# Shaping a minibinder against PqqD

A protein surface rich in arginine and lysine poses a particular chemical problem. These side chains are long, flexible and well solvated, so a binder has to repay the cost of immobilizing them and displacing their water. The target here is the pyrroloquinoline quinone biosynthesis peptide chaperone PqqD from Acidisoma, at a site where basic side chains share a few strands and loops with nonpolar residues.

Target sequence: MTIASDSIPAFPRGIKCRFDAARSVWVLLTPERAMMPDESAQAVLSAIDGTRTVSGIVADLAVRFQAPSEVILADVLELLTDLADRGIVIDRRAVP

Starting sequence of the 64-residue minibinder: DREVARIVDPEGRYEIIIEVDEEGDYDIIVEDRDGRVVYYLFLVPSLEEAIEIGLRKAEEVVLN

Here is the predicted structure of the unmutated complex.
């Protein structure tokens, strides 16, 4: 599955991203195991709400990190496509 | 997912969060006193079962 800028990323059933207050980090809960993504991956994954497009997420991250949106977009697309290939992320843009 | 139950230990040792997904299955998350996720089980078909599992696992956290 390829994720594009107009994709709406979401977590499939059985996967959640949840904030761990004790460690102040976002944790990815999967059927296989709980995982601690690195800091940049956490920023992307915690922004996934099943309603916003990749481009919308990127715009917010570009402001937050004061970085060019085209650089953020490339990184986000690479991460989300890799996760989609692993079955961890889906694109909720179903054919209408 | 929509939170449908939150069971908070009066002594603050655990918290059980139960959410329902769009398909009607329940997701259990148990946190310890520090806010760590110490147990989770997703796609449980019954709220009653999810509550029972959550309470059992929370008690294990307290005993250990």

All structures and effects on binding described here come from prediction, not from laboratory measurement.

In the starting complex, binder D21 and D25 form salt bridges with target R13, and binder D1, E19 and D27 with target K16. Binder E31 pairs with target R18, and binder E22 with target R92. On the binder's fourth strand, Y40 lies against target L29 and T30, F42 covers target G14, I15, K16 and L29, and L43 meets target R13 and G14.

Each design mutates the baseline, meaning the best binder so far, and is compared with it. All mutations are in the binder.

## R36→Q and F42→L

Carrying R36→Q and F42→L, the binder is predicted to bind about as before. Loop residue Q36 still rests on target R23, without the arginine's like charge. L42 keeps target G14, I15 and K16 but no longer reaches L29. A small gain may offset a small loss, or neither mutation may matter much. The starting design remains the baseline.

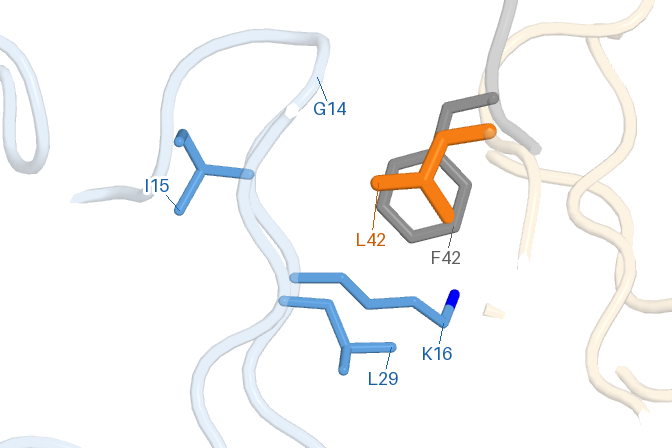
F42→L beside target G14, I15, K16 and L29, with the old side chain gray, the new one orange and target residues blue. Dashes in these pictures mark polar contacts in a single prediction; the discussion ignores those that don't recur across predictions.

## E22→L, R36→Q, Y40→R and L43→F

Modeling suggests that, with E22→L, R36→Q, Y40→R and L43→F, the binder loses a great deal of affinity. No reliable pose emerges, so we can reason only from the old contacts. Leucine cannot keep the salt bridge to target R92, and R40 puts a positive charge where an aromatic ring lay on target L29. Either could hurt, but the mutations cannot be separated.

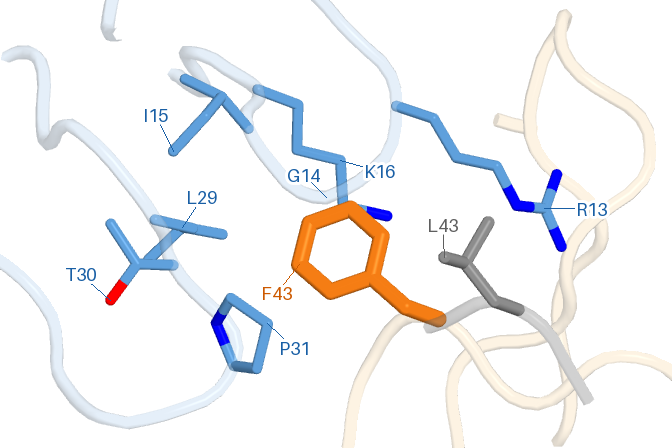
L43→F with nearby target residues, including R13, G14 and P31.

## R36→K

In the R36→K mutant, predicted binding is essentially preserved. Like arginine, lysine touches target R23 and holds a positive charge near it. The chemistry of this loop hardly changes, and the baseline stays.

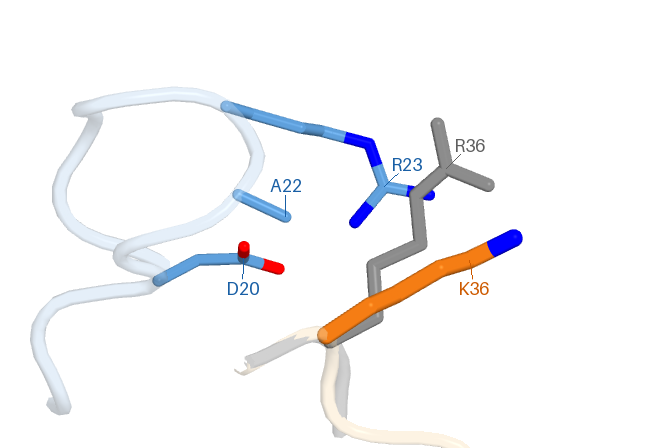
R36→K beside target D20, A22 and R23.

## D21→Q, E22→R, D34→F and R36→P

Incorporating D21→Q, E22→R, D34→F and R36→P is expected to reduce affinity. The binder's placement becomes uncertain. It gives up acids that paired with target R13 and R92, while the loop near target A21, A22 and R23 acquires a bulky ring and a restrictive proline. Poorer charge matching and a distorted loop are both plausible causes.

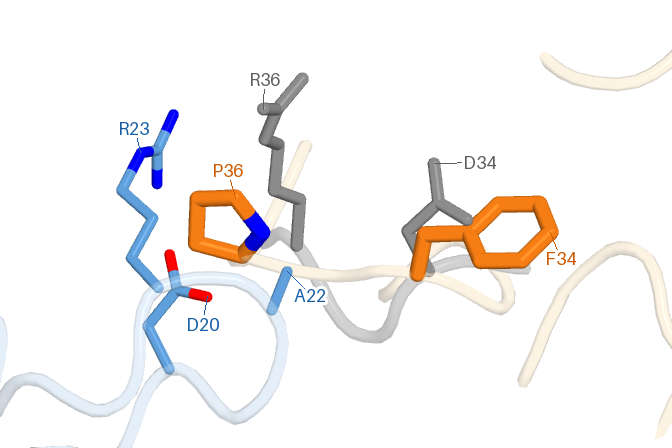
R36→P and D34→F, laid onto the earlier pose, beside target D20, A22 and R23.

## D25→F

Should D25→F be adopted, the target is predicted to be held more weakly. D25, on the binder's third strand, forms a salt bridge with target R13, and the mutant has no dependable pose. An aromatic ring can stack on arginine, but here that apparently does not replace a carboxylate.

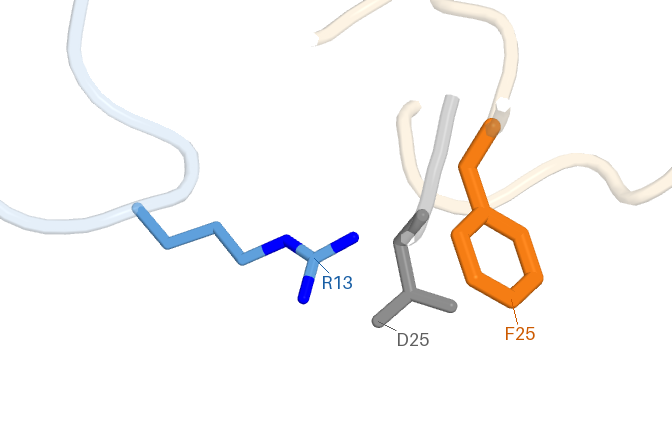
D25→F beside target R13.

## D27→E

With D27→E, the modeled binder engages the target less readily. D27, also on the third strand, both touches target K16 and pairs with its charge. Glutamate keeps the charge and adds just one methylene, yet the complex can no longer be placed with confidence. This suggests that the reach of the acid matters.

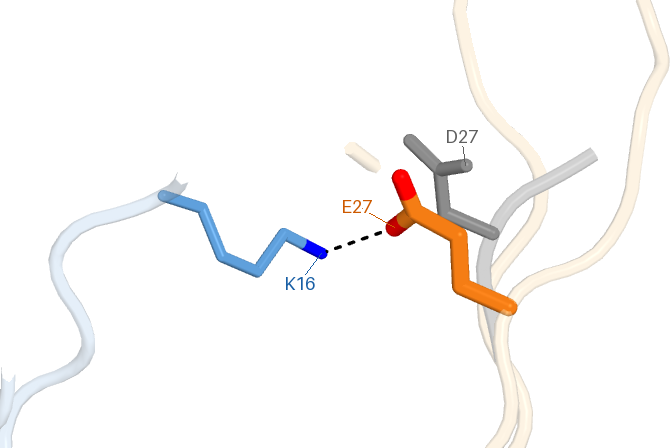
D27→E beside target K16.

## K57→A

Modeling suggests that, upon K57→A, the binder gains affinity. Position 57 lies in the binder's helix, and neither residue makes steady contact with the target, so contacts do not explain the gain. Alanine favors helices, and removing a positive charge may suit a basic site, but both ideas are conjecture. K57→A is carried forward in the new baseline.

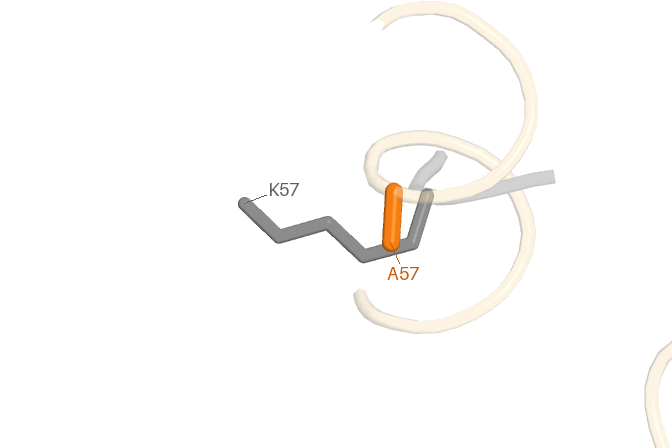
K57→A, with no target residue close enough to be drawn.

## E23→L, D27→L, E31→Y and L43→V

For the mutant with E23→L, D27→L, E31→Y and L43→V, computed binding is greatly diminished. No trustworthy pose is found. The acids at binder positions 27 and 31, which paired with target K16 and R18, are gone, and the side chains at 23 and 43 that leaned on target R13 are altered. Lost charge pairing is a likely contributor.

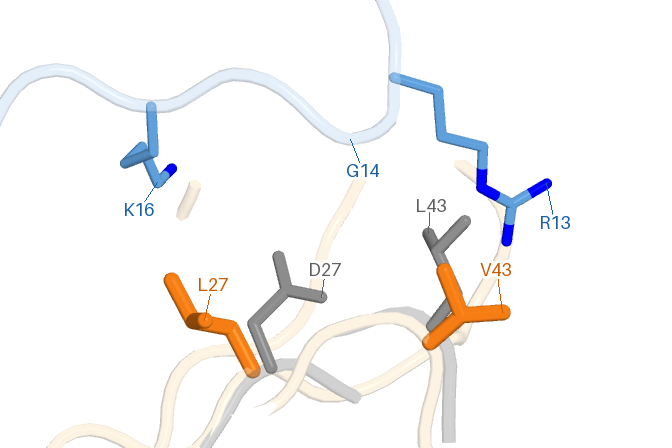
D27→L and L43→V beside target R13, G14 and K16.

## E19→R, E23→T, D27→K and F42→K

Incorporating E19→R, E23→T, D27→K and F42→K is predicted to reduce affinity sharply. Binder E19, D27 and F42 all contact target K16 in the baseline, and all now become positive. The model settles on no clear arrangement, but repulsion around that lysine and the loss of nonpolar packing are reasonable explanations.

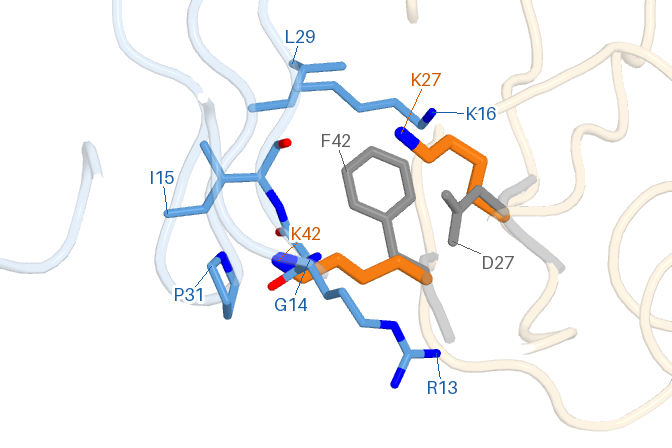
F42→K and D27→K, laid onto the earlier pose, near target residues including G14, I15, K16 and L29.

## I17→Y, R36→N, Y40→F and L43→N

Should I17→Y, R36→N, Y40→F and L43→N be adopted, the expected hold on the target is far weaker. In the baseline, binder Y40 hydrogen-bonds to the target backbone at T30, R33 and A34, and phenylalanine lacks its hydroxyl. N43 also makes a nonpolar contact polar. With no reliable pose and several mutations at once, neither can be singled out.

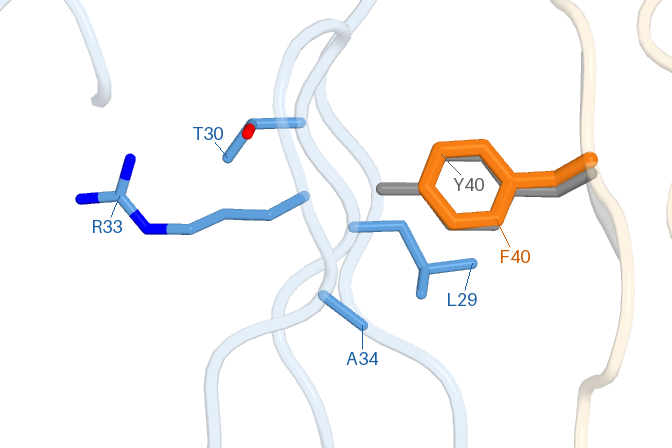
Y40→F beside target L29, T30, R33 and A34.

## R36→K and F42→Q

Bearing R36→K and F42→Q, the binder is predicted to bind much less readily, and its pose is unresolved. R36→K alone was neutral on the earlier baseline, so suspicion falls on F42→Q. Leucine was tolerated here alongside R36→Q, which suggests that the patch around target G14, I15 and K16 needs a nonpolar cover, though not necessarily an aromatic one.

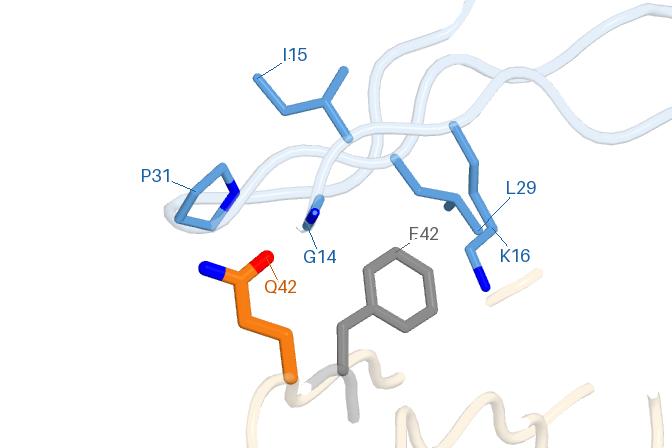
F42→Q beside target G14, I15, K16, L29 and P31.

## Y40→F and F42→V

Modeling suggests that, upon Y40→F and F42→V, the binder loses much of its affinity. No convincing complex forms, although both side chains are nonpolar. F40 cannot make the hydroxyl's bonds to the target backbone, and the short, branched V42 probably covers less of the target than phenylalanine. Hydrophobicity alone seems insufficient for this pair of positions.

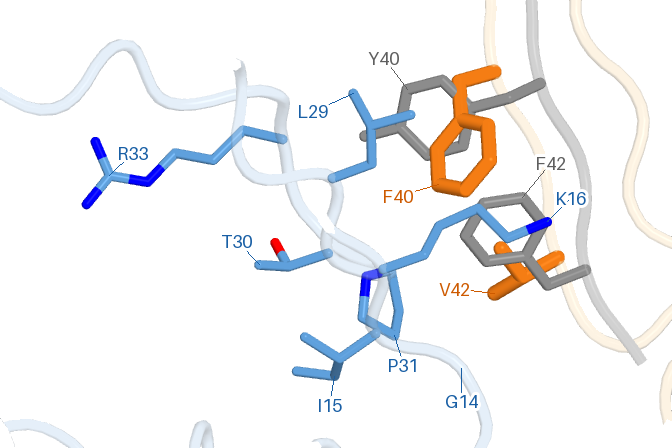
Y40→F and F42→V near target residues including G14, K16, L29, T30 and R33.

## V37→I and Y40→W

In the mutant with V37→I and Y40→W, predicted binding is greatly enhanced. Loop residue V37 only grazed target R18, D20 and L29, whereas I37 packs against them and makes a backbone hydrogen bond to target D20. W40 spreads over target L29, R33 and A34, and of the tyrosine's backbone hydrogen bonds it keeps the one to target T30. An indole offers a broader face while still providing a donor.

Elsewhere, binder E19 gains a salt bridge with target R18, binder I29 reaches target L29, and binder G35 bonds backbone to backbone with target A21. The larger side chains appear to seat the binder more closely, though neither can take the credit alone. Both join K57→A in the baseline.

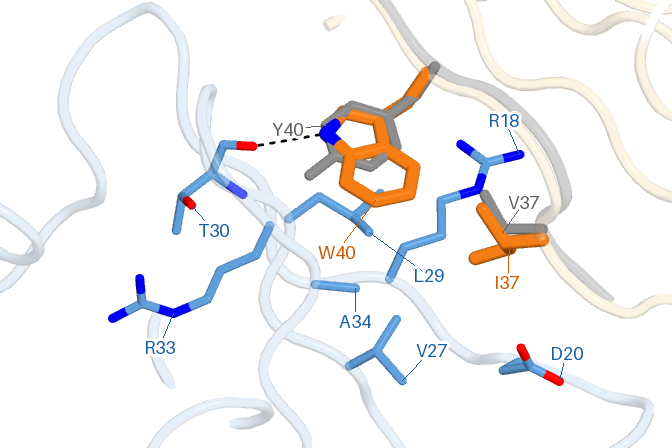
Y40→W and V37→I near target residues including R18, D20, L29, T30, R33 and A34.

## I37→Y and L43→Q

Incorporating I37→Y and L43→Q is expected to lower affinity. Y37 hydrogen-bonds to target R18 and D20 and lies on target V27, L29 and A34, while Q43 hardly reaches target R13. The whole binder shifts. Its E31 and G35 pick up contacts with target R23, but E31 also nears the like charge of target D20. Salt bridges are lost between binder E19 and target K16, and between binder D21 and target R13. Attractive local contacts can evidently come with costs across the interface.

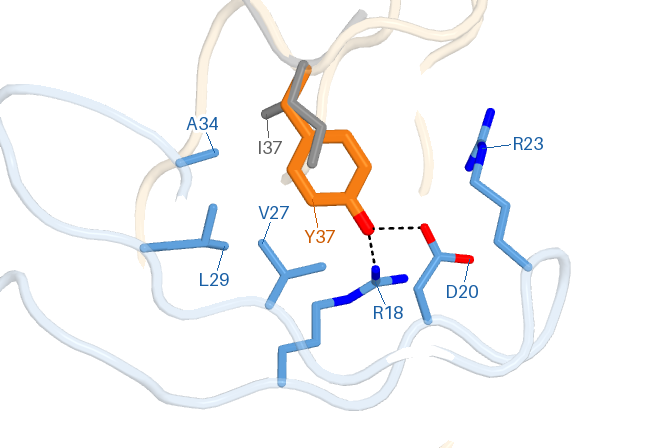
I37→Y, with the old binder laid onto the new pose, beside target R18, D20, R23, V27, L29 and A34.

## I17→L and E19→K

Should I17→L and E19→K be adopted, the target is predicted to be held far more weakly. Both sit on the binder's second strand, where position 17 only brushes target R18 before and after. E19 bridged target K16 and R18, whereas K19 sets a positive charge beside that arginine. Binder I29 also loses contact with target L29. The charge reversal is the likelier cause, although it is not tested alone.

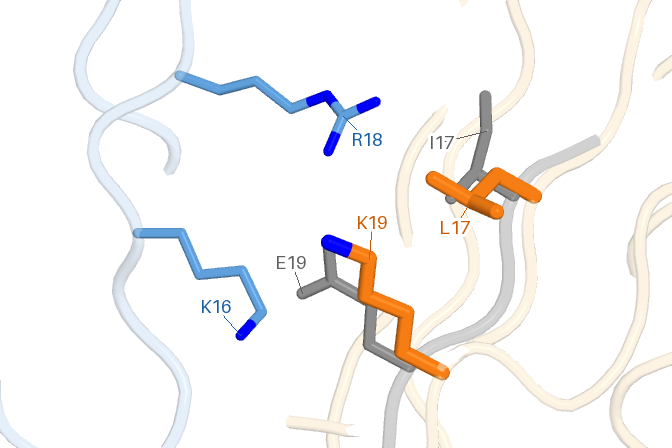
E19→K and I17→L beside target K16 and R18.

## D21→W, D27→E, G35→H and I37→K

With D21→W, D27→E, G35→H and I37→K, the modeled binder engages the target far less readily and has no well-defined pose. D27→E was already unfavorable alone. In addition, W21 removes a partner of target R13, K37 brings a positive charge toward target R18, and H35 may strain the loop that bonds to target A21.

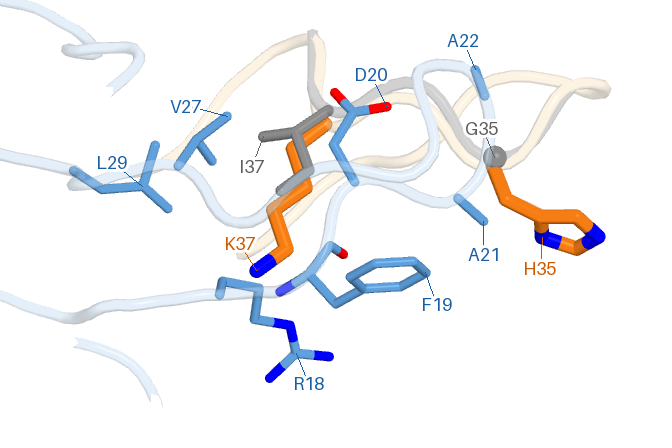
I37→K and G35→H, laid onto the earlier pose, near target residues including R18, D20, A21 and L29.

## D1→S, E23→K, R36→G and S46→T

Modeling suggests that, upon the loop mutations D1→S, E23→K, R36→G and S46→T, the binder gains affinity. S1 replaces a salt bridge to target K16 with a hydrogen bond, K23 rests on target R13 as the glutamate did, and position 46 still has no steady contact. R36 lay against target A22 and the like-charged R23, which G36 only skims. Binder R6 is also no longer close to target R18.

Relief of repulsion may help, but the earlier design containing Q36 removed the same charge with no net gain, so glycine's backbone freedom or another mutation may contribute. All four enter the baseline.

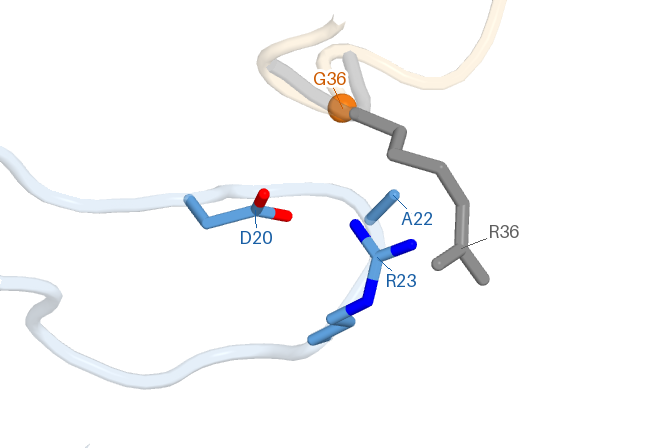
R36→G beside target D20, A22 and R23.

## E19→D, D25→W, I37→F and L43→Q

For the mutant with E19→D, D25→W, I37→F and L43→Q, computed binding falls steeply, and no pose can be trusted. The shorter D19 may fail to span target K16 and R18, and W25 cannot form the salt bridge to target R13. An aromatic residue at 37 together with Q43 also echoes an earlier unfavorable pair. The share of each mutation is unknown.

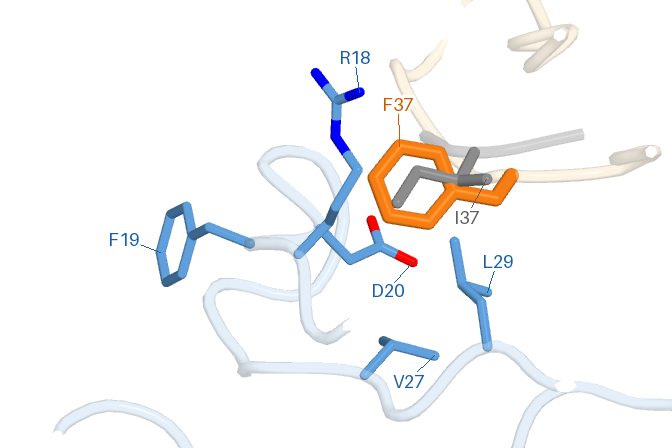
I37→F beside target R18, F19, D20, V27 and L29.

## D27→Q

Incorporating D27→Q is predicted to reduce affinity severely. The neutral amide loses the salt bridge to target K16 and scarcely touches it, and binder E22 parts from target R92. New contacts fail to compensate: binder D25 packs against target R13, binder I29 against target K16, and binder E31 pairs with target R18. Together with D27→E, this suggests that both the charge and the short length of aspartate matter. The baseline keeps D27.

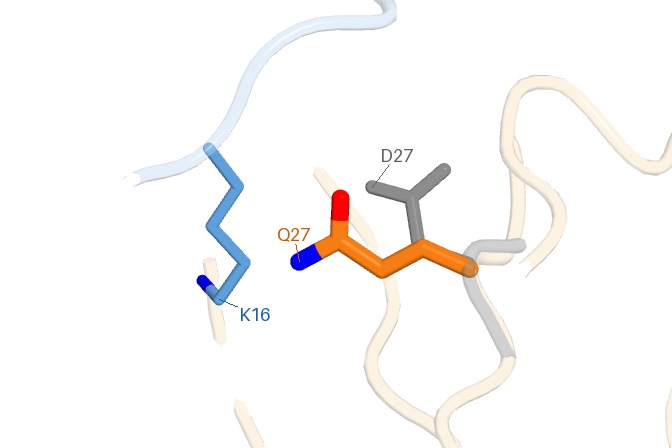
D27→Q beside target K16.

## The resulting binder

The best design overall carries D1→S, E23→K, R36→G, V37→I, Y40→W, S46→T and K57→A. Its predicted binding is far better than that of the start, and its interface is modeled with confidence.

Final sequence: SREVARIVDPEGRYEIIIEVDEKGDYDIIVEDRDGGIVYWLFLVPTLEEAIEIGLRAAEEVVLN

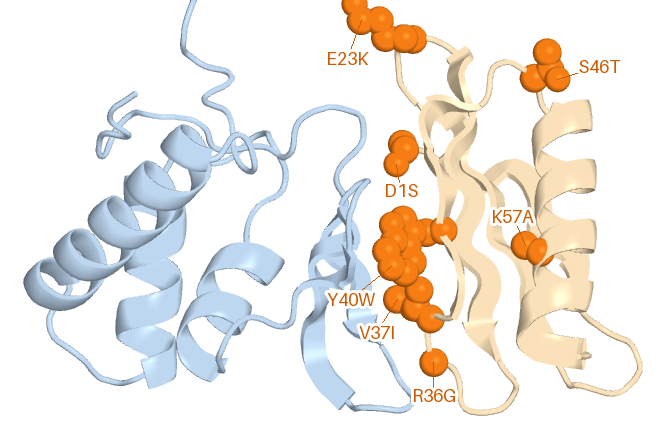
The final complex, with the target pale blue, the binder pale orange and side chains that differ from the start as orange spheres.

## What this target wants from a binder

The predictions favor well-placed acids facing the target's basic residues. Binder D27 pairs with target K16, E19 with target K16 and R18, D21 and D25 with target R13, and E22 with target R92. The evidence is cleanest for the aspartates at 25 and 27, which were mutated singly.

They also favor fitted nonpolar packing. Binder I37 and W40, which arrived together, gather around target L29, and W40 also donates a hydrogen bond to the backbone of target T30. Binder position 42 suits a sizeable hydrophobe such as phenylalanine or leucine, and L43 lies on target R13 and G14. The binder loop through D34 and G35 adds backbone hydrogen bonds to target A22 and A21, while position 36 tolerates several residues.

The predictions argue against lengthening or neutralizing binder D27, placing an aromatic residue at 25, putting positive charge opposite target K16 and R18, and making position 42 polar. Designs with an aromatic residue at 37, phenylalanine at 40 or a replacement for L43 also fare poorly in the models, though those mutations appear only in combination with others.